# Reshaping a Minibinder for a Phage Integrase SAM-like Domain

The target is a phage integrase SAM-like domain-containing protein from Bacteroidales, and the sequence shown may be one domain of it. Integrases of this family cut and rejoin DNA.

Target sequence: MFRKDKPISLGAVDTAIITRFAKWLDEQKARNGTDQPLSLDTRMVILRATRAVFNQAYKDGHTTMVPNFKGLIHAGNRRRLNALTVEEVLRLWEYWLASPDKQSKYARAVGRWLLLYCLNGMNTIDMAKLVWTEKAAATQKYPQFVFIRSKIDRANKPIGKQLDETSVPIIPQLRQLLDVYASPYSPGELVFPDIFLNAVTDEQKAIRVHDFNRRISKTIKDVCESLGIQSVTPQYARNSFISALAHHGVMTAYIDYAVGHATSEVSALLAGYISNVTPAMMQAFNEKIFIMPPI

The site is built mostly from target helices. One stretch runs from I17 through R20, F21 and W24 to L25; another runs from T42 through I46, A49, T50 and V53 to D60. Loops add S9 to V13, Q28, R31, L38 and H62 to T64. Much of this surface is greasy, with aromatic rings at F21, W24 and F54, while R20, R31 and R48 bring positive charge.

The binder is an 83-residue minibinder made of four helices. Helices 3 and 4 supply most of its contacts.

Starting binder sequence: MEFEEKIAEALKKIIKEKGLDPKNLTEKELVEIMKEASKEEGLEGLLKMFKKAYESSKGGDSEDFELWLALYAKFIIKTYLNR

Predicted structure:
């Protein structure tokens, strides 16, 4: 039931209303009491939520059309507010390579951040759960980790295929980092047993992950300052990975697969594309994260 | 739009019934009148729909949801009640 007996010609009015809402948001103040405007990120969240509300209202029969939000919601944060450029990543890489003791406090912080970056920008909980399998063996032509992301509801496993499964090619720089920080190759064993250490409960594991992330952020700050780059956190690793591949023109379908972004409609399309991406292609894509993108 | 107009009519009624000043509504009052509006016939389940849609867009931060709700109500009042 798409239409009541009332007006059809309000599409342009609806778009004008949403444009006015977006402009009006620019005039609103943050709640922190500083009289500062709402941040760009907050305004984009509000506009995406508004779009979602209208889409749901249309599906539920409460409205006859959805306003056009094109041009009002930015396509994502392509600026490096929360991401390093490849050039900046290369400065961290050269710092790590030049370090005489890769187990020093600073070298470890940089190396662990670079591990997250090389692991498709994986979050720390997934890194902590990573296990050796034969696919990751150095004798493989295209060695890779294969894992299931922790935020996926495992009770809803797809029939005959695990669309939530992700492959991470072990590029040369990742191999060098693994040689220093990973456990010895042993199928079935944790790659990074030191992250959880003795934690058993979900609460203990969460504390370990929080501490791991905090130590990286605090320690790497000093290195970033000395290198003249912005301070980073573990969360920057995902955005930096995305940005690096995007600037190389790597197909969006692969990037979304690699970092675990999917909607139900996009997931079906991505499954088709990913089934045709070979391990050799994944390796070639991921190698670009240490290559300056073309101008 | 018919959907926003229904919300605006419900908010107008509730503002009048509560003796509130539509130009000087607090964030808490804005949230409250939106909650009351969701009880109006034809708007049943409005808050549940808004919360579901908001969570799909942001990942479920409930503190920011009430900010969104208040801002949306304030905008509707300004737009449709000539404030």
């Amino acid at each position: 039931m798409f239409r009541k007996d009332k007006p059809i010609s309000l599409g342009a009015v609806d778009t004008a209303i949403i444009t006015r809402f977006a402009k009006w948001l620019d005039e609103q103040k943050a709640r922190n009491g500083t009289d500062q405007p709402l941040s760009l990120d907050t305004r984009m969240v509000i506009l995406r939520a508004t779009r979602a509300v209208f889409n749901q209202a249309y599906k539920d029969g409460h409205t006859t059309m959805v306003p056009n939000f094109k041009g009002l919601i930015h396509a994502g944060n392509r600026r490096r507010l929360n991401a390093l450029t490849v050039e900046e990543v290369l400065r961290l890489w050269e710092y790590w390579l030049a370090s005489p003791d890769k187990q020093s406090k600073y070298a470890r912080a940089v190396g662990r951040w670079l591990l997250l970056y090389c692991l498709n920008g994986m979050n720390t909980i997934d890194m902590a759960k990573l296990v050796w399998t034969e696919k990751a063996a150095a004798t493989q032509k295209y060695p890779q980790f294969v894992f299931i992301r922790s935020k996926i509801d495992r009770a809803n496993k797809p029939i005959g295929k695990q669309l939530d499964e992700t492959s991470v090619p072990i590029i040369p720089q990742l191999r060098q980092l693994l040689d220093v920080y990973a456990s010895p190759y042993s199928p079935g064993e944790l790659v990074f047993p030191d992250i959880f250490l003795n934690a058993v409960t979900d609460e203990q594991k969460a504390i370990r992950v929080h501490d791991f992330n905090r130590r990286i952020s605090k320690t790497i700050k000093d290195v970033c300052e000395s290198l003249g780059i912005q301070s980073v956190t573990p969360q920057y690793a995902r955005n930096s990975f995305i940005s690096a591949l995007a600037h190389h023109g790597v197909m969006t379908a692969y990037i979304d697969y690699a970092v675990g972004h999917a909607t139900s409609e996009v997931s079906a399309l991505l499954a088709g594309y990913i089934s045709n991406v070979t391990p050799a292609m994944m390796q070639a894509f991921n190698e670009k994260i240490f290559i300056m993108p073309p101008i | 739009m018919e959907f926003e107009e229904k919300i605006a009519e419900a908010l107008k009624k509730i503002i009048k019934e509560k003796g509130l000043d539509p130009k000087n509504l607090t964030e808490k009052e804005l949230v409250e009148i939106m909650k009351e509006a969701s009880k109006e016939e034809g708007l049943e389940g409005l808050l549940k729909m808004f919360k579901k849609a908001y969570e799909s867009s942001k990942g479920g931060d409930s503190e920011d949801f009430e900010l969104w709700l208040a801002l949306y109500a304030k905008f509707i009042i300004k737009t449709y009640l000539n404030r």

Structures and effects alike are computed, each effect resting on how a structure prediction model scores the interface, and nothing here is measured. Each trial alters the template, meaning the best design so far. A change joins the template only if the prediction improves.

## Trial 1: E27D/G42L

The template is the starting binder. Its E27, on helix 2, packs against the target's R31 and forms a salt bridge with it. Its G42, in a loop, only grazes the target's H62. The first change shortens an acidic side chain; the second puts a bulky greasy one where there was none.

What happens to binding in the E27D/G42L variant?

Prediction: It likely goes down. The model finds no dependable placement for the variant, so no new contacts can be read for D27 or L42. Aspartate keeps the negative charge that suits R31, but with two changes made together, the loss can't be assigned to either. The template stays as it was.

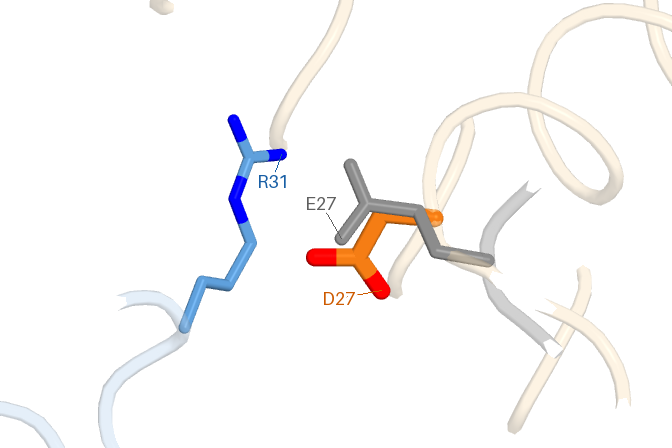
Close-up of E27D near target residue R31, with the old side chain in gray, the new one in orange and the target's residue in blue. Here and below, any dashes link polar atoms that lie close in one sampled model; the text follows the consensus of the predictions, so the two can differ.

## Trial 2: F75E

F75 sits on the binder's helix 4, where its ring packs against I17, R20, F21 and W24 of the target. The change swaps that ring for a negatively charged side chain.

Weaker or stronger: the binder with F75E?

Prediction: Weaker. The modelled complex loses its definition, and E75 has no contacts that can be trusted. A likely reason is that a charged side chain is a poor replacement for an aromatic ring among I17, F21 and W24, even with R20 close by. The starting binder remains the template.

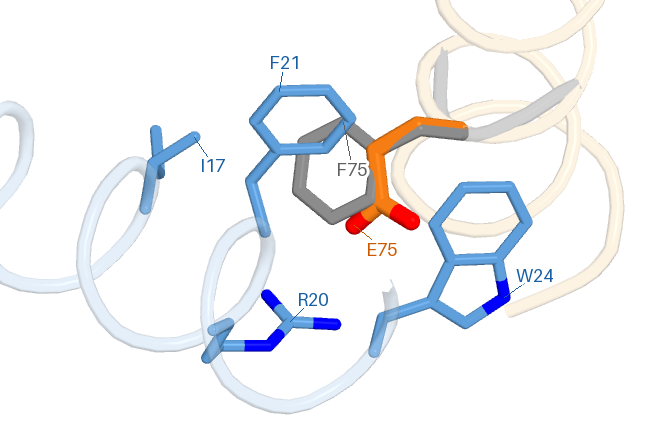
Close-up of F75E, with the variant laid onto the earlier design's pose, near target residues I17, R20, F21 and W24.

## Trial 3: F75D

The same binder position is changed again, this time to aspartate, which is acidic like glutamate but shorter. In the template, F75 still packs against the target's I17, R20, F21 and W24.

Predict the outcome of F75D on complex formation with the target.

Prediction: Complex formation is predicted to be disfavoured. Again the model can't place the binder reliably, so D75 shows no readable contacts. The short acid probably fails as the longer one does, by giving up greasy aromatic surface for charge. The template is unchanged.

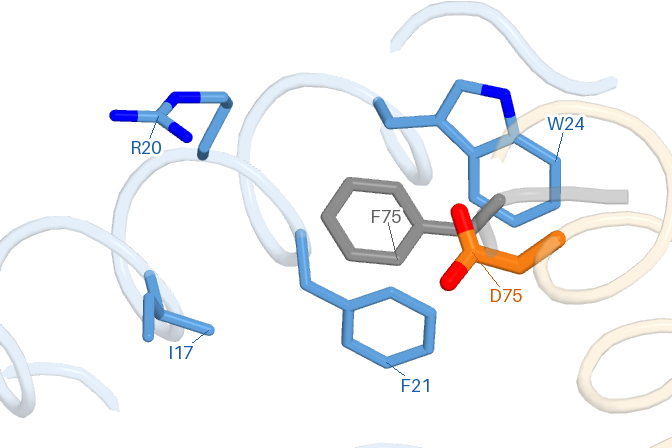
Close-up of F75D near target residues I17, R20, F21 and W24.

## Trial 4: F75V

Here the replacement for the binder's F75 is greasy rather than charged. Valine is much smaller than phenylalanine and has no ring to set against the target's I17, R20, F21 and W24.

What happens to binding in the F75V variant?

Prediction: It likely goes down. No trustworthy arrangement emerges, and V75's contacts can't be described. Since valine carries no charge, charge alone can't account for the losses at this position. The missing size and aromatic ring are the likelier common thread. The template is kept.

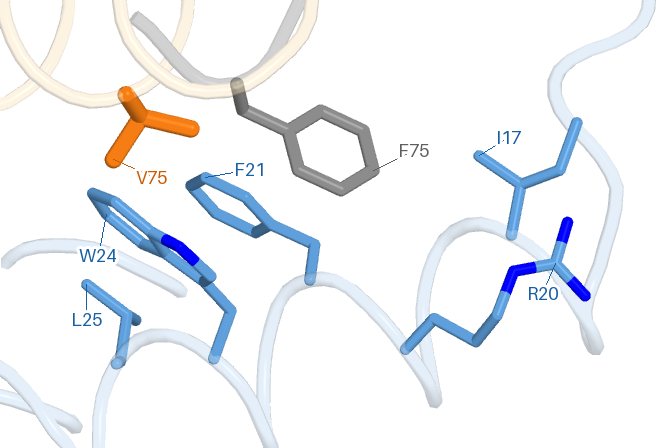
Close-up of F75V near target residues I17, R20, F21, W24 and L25.

## Trial 5: L67Y/F75L

Two helix 4 positions change together. The binder's L67 packs against the target's R31, and F75 packs against I17, R20, F21 and W24. Tyrosine brings a ring and a hydroxyl to position 67, while leucine keeps position 75 greasy but without a ring.

Weaker or stronger: the binder with L67Y/F75L?

Prediction: Weaker. The model doesn't commit to a binding arrangement, so neither new side chain has contacts to compare. The loss belongs to the pair: L75 lacks the aromatic ring, but Y67 may contribute too, and nothing here separates them. The template stands.

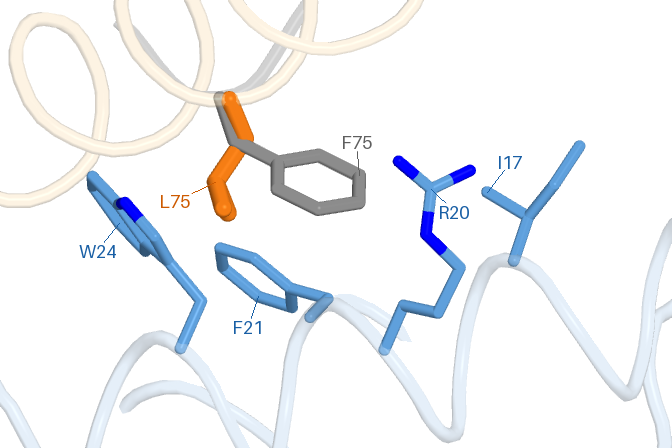
Close-up of F75L, with the variant laid onto the earlier design's pose, near target residues I17, R20, F21 and W24.

## Trial 6: S57E

S57, on the binder's helix 3, packs against the target's R48 and A49. The change replaces a small polar side chain with a longer, negatively charged one.

Predict the outcome of S57E on complex formation with the target.

Prediction: Predicted to leave complex formation unaffected. E57 keeps contact with R48 and A49 and adds A52, while the binder as a whole shifts its position. An acid near R48 looks reasonable on charge, yet the extra reach brings no predicted benefit. The change is not carried forward.

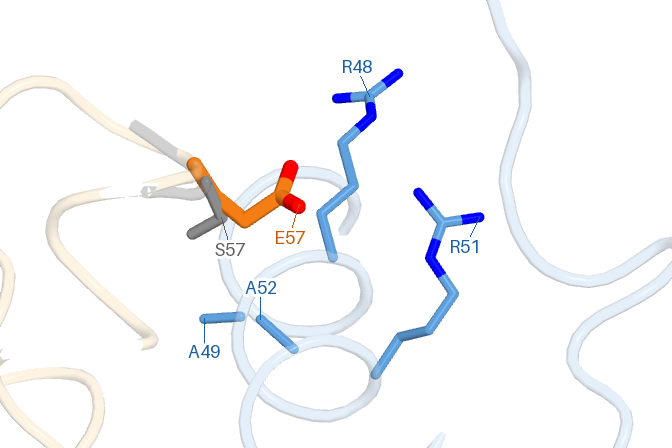
Close-up of S57E, with the old binder laid onto the new pose, near target residues R48, A49, R51 and A52.

## Trial 7: G42L

The loop change from the first trial is now made alone. The template's G42 makes only marginal contact with the target's H62, and E27 is left intact.

What happens to binding in the G42L variant?

Prediction: It likely goes down. With the binder no longer placed reliably, L42 offers no contacts to interpret. This change is therefore enough to weaken the prediction by itself, though the effect of E27D alone remains unknown. Leucine is far bulkier than glycine, and this loop may not accommodate it. The template doesn't move.

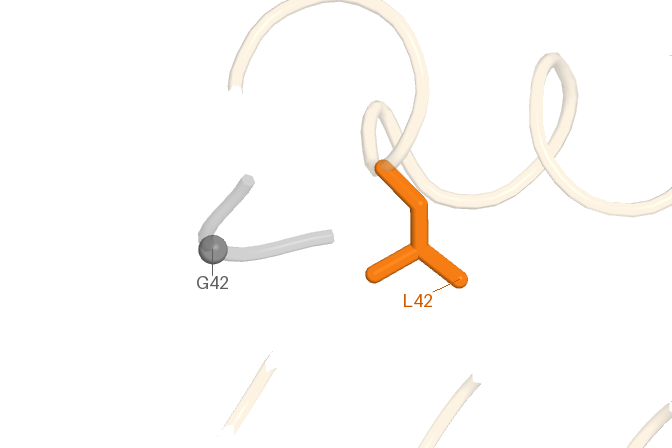
Close-up of G42L, with the variant laid onto the earlier design's pose and no target residue close enough to be drawn.

## Trial 8: K58A

K58 lies in a binder loop and packs against the target's V45. Alanine removes the long, positively charged side chain and leaves a small greasy one.

Weaker or stronger: the binder with K58A?

Prediction: Neither. A58 has only a trace of contact with V45, and the expected strength hardly changes. The lysine's contact with this greasy residue therefore seems to matter little. The template keeps K58.

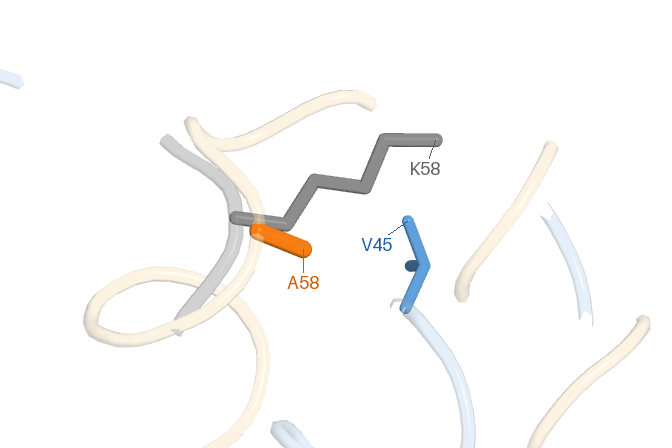
Close-up of K58A, with the old binder laid onto the new pose, near target residue V45.

## Trial 9: Y72E

Y72 is on the binder's helix 4, where it makes slight contact with the target's F54. The change replaces an aromatic side chain with an acidic one.

Predict the outcome of Y72E on complex formation with the target.

Prediction: Predicted to leave complex formation unaffected. E72 packs against F21 and hydrogen-bonds to T50, but elsewhere the binder's M49 loses its packing against A57. The new polar contact may be offset by putting charge beside an aromatic residue. Y72 stays in the template.

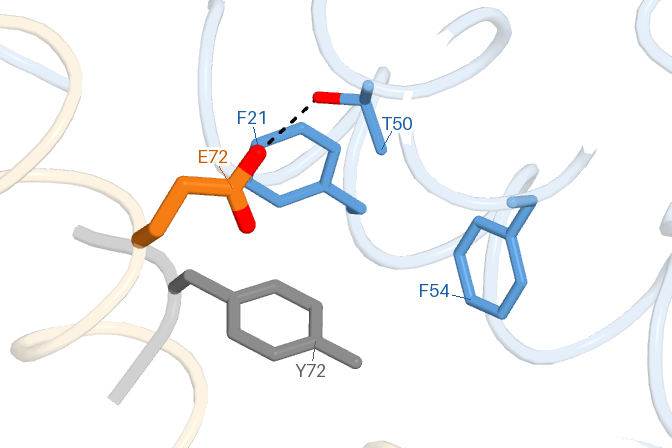
Close-up of Y72E near target residues F21, T50 and F54.

## Trial 10: D64N

D64, in a binder loop, has no lasting contact with the target. Asparagine is similar in size but carries no charge.

What happens to binding in the D64N variant?

Prediction: It likely goes up. N64 itself only brushes R31. Other binder residues rearrange: the side chains of E2 and S57 hydrogen-bond to the backbone of T64 and R48, respectively, and E4 packs against I17, no longer sitting near the like-charged D14. In exchange, M49 loses A57 and Y54 loses A49. The new contact at position 64 is too slight to explain the gain. D64N joins the template.

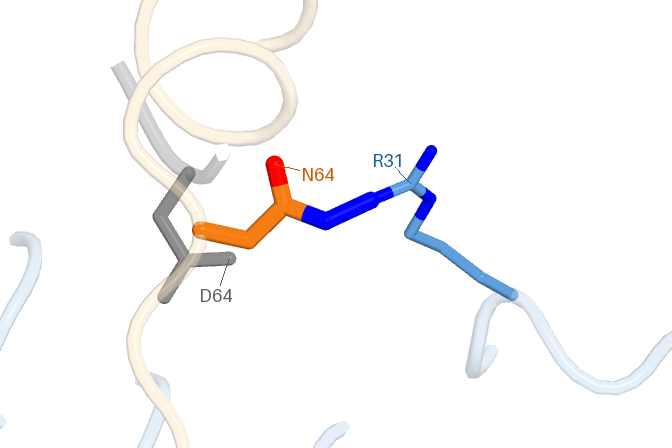
Close-up of D64N near target residue R31.

## Trial 11: Y72W

The template now carries N64, and in it the binder's Y72 packs against both F21 and F54 of the target. Tryptophan exchanges one aromatic side chain for a larger one.

Weaker or stronger: the binder with Y72W?

Prediction: Stronger, and by a wide margin. W72 keeps F21 and F54, adds packing against T50 and hydrogen-bonds to it. M49 regains A57, Y54 regains A49, and L71 reaches L25. Some contacts go: F3 with V53, Y54 with V45, and S57 with the backbone of R48. The larger aromatic surface probably suits F21 and F54. Y72W is carried forward alongside D64N.

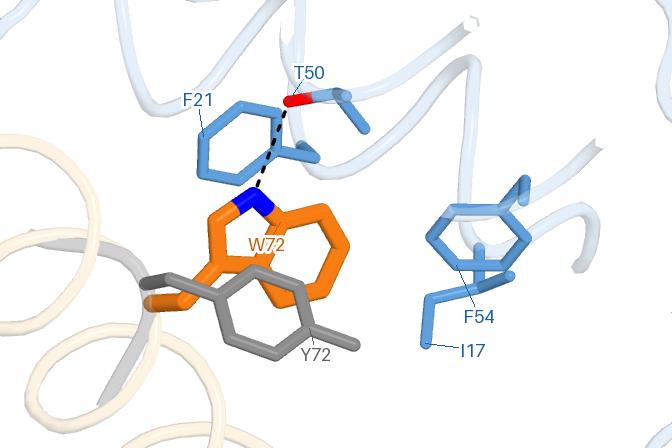
Close-up of Y72W near target residues I17, F21, T50 and F54.

## Trial 12: F50Y

F50, on the binder's helix 3, packs against the target's V53. Tyrosine keeps the ring and adds a polar hydroxyl group.

Predict the outcome of F50Y on complex formation with the target.

Prediction: Complex formation is predicted to be disfavoured. Y50 still packs against V53, but E2 loses its contacts with T63 and the backbone of T64, and F3 loses F54. The added hydroxyl may sit poorly beside a greasy valine. The template keeps F50.

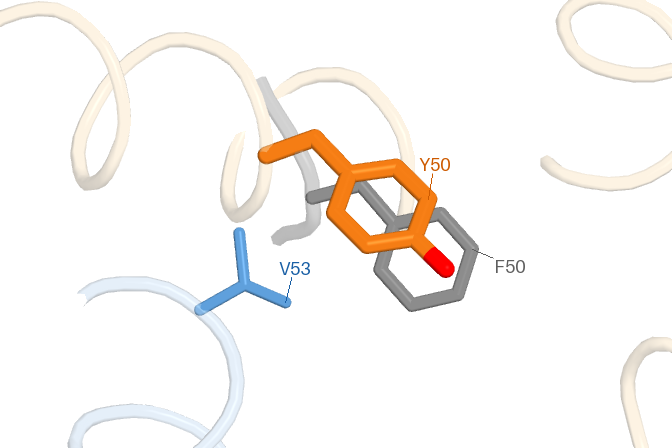
Close-up of F50Y near target residue V53.

## Trial 13: E4I/G60P

In the template, the binder's E4, on helix 1, packs against the target's I17, and G60, in a loop, just reaches V45. One change replaces an acid with a greasy side chain; the other replaces a flexible residue with a rigid one.

What happens to binding in the E4I/G60P variant?

Prediction: It likely goes up. I4 packs against F54 instead of I17, while P60 has no lasting contact with the target. Isoleucine's greasy side chain is a plausible match for F54, but the gain belongs to the pair, since neither change is tested alone. Both enter the template, joining D64N and Y72W.

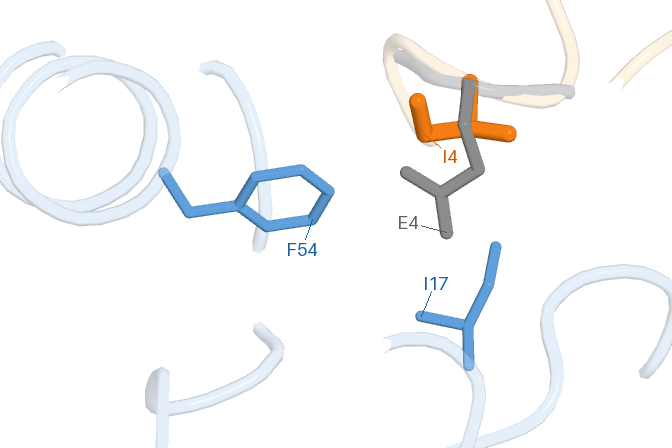
Close-up of E4I, with the old binder laid onto the new pose, near target residues I17 and F54.

## Trial 14: A53E

A53, on the binder's helix 3, packs against A52 and V53 of the target. Glutamate is larger and negatively charged.

Weaker or stronger: the binder with A53E?

Prediction: Weaker. E53 makes no lasting contact, and the binder shifts. L43 gains H62, and L46 trades H62 for Q56 and A57, while M49 loses A57. A bulky charged side chain is probably unwelcome against small, greasy A52 and V53. The template keeps A53.

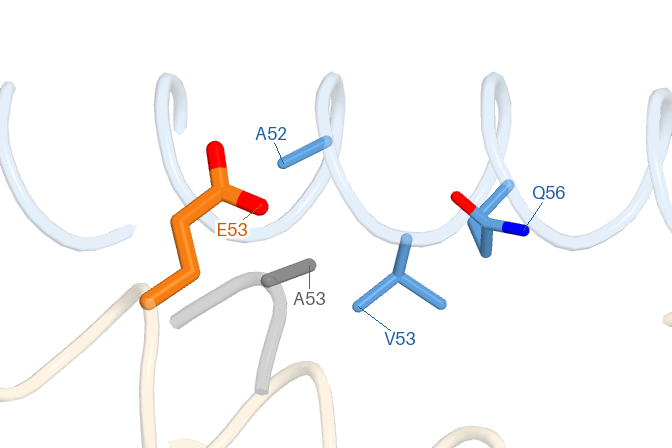
Close-up of A53E near target residues A52, V53 and Q56.

## The best design

The best design overall carries E4I, G60P, D64N and Y72W. It is predicted to be far stronger than the starting binder, with a confidently modelled interface.

Final binder sequence: MEFIEKIAEALKKIIKEKGLDPKNLTEKELVEIMKEASKEEGLEGLLKMFKKAYESSKGPDSENFELWLALWAKFIIKTYLNR

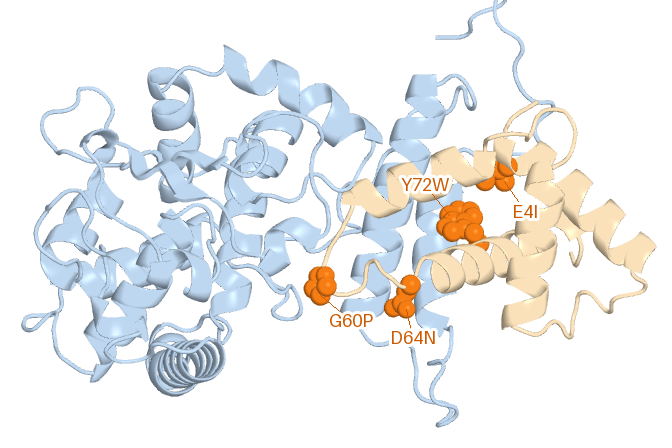
The whole final complex, with the target in pale blue, the binder in pale orange and the side chains that differ from the start as orange spheres.

## What this target wants from a binder

The predictions favor a greasy, aromatic face on the binder's helix 4. Position 75 should stay phenylalanine: glutamate, aspartate and valine each weaken the prediction alone, and leucine does so alongside L67Y. Position 72 favors tryptophan, which packs against the target's F21, T50 and F54. Glutamate there also reaches T50 without any expected gain, so a hydrogen bond alone doesn't seem to be enough.

On helix 3, the predictions favor phenylalanine at 50 and small alanine at 53, facing V53 and its neighbors. A hydroxyl at the first or a bulky charge at the second is best avoided. Position 57 tolerates serine or glutamate, and position 58, in the loop that follows, tolerates lysine or alanine.

Elsewhere in the loops, glycine is favored over leucine at 42, and asparagine over aspartate at 64, for reasons the contacts leave unclear. Isoleucine at 4 and proline at 60 are favored only as a pair. The salt bridge from E27 to the target's R31 persists in the final model and is sensible to keep, though its own worth is untested. W68 and L71 also make broad greasy contacts there, but neither has been varied.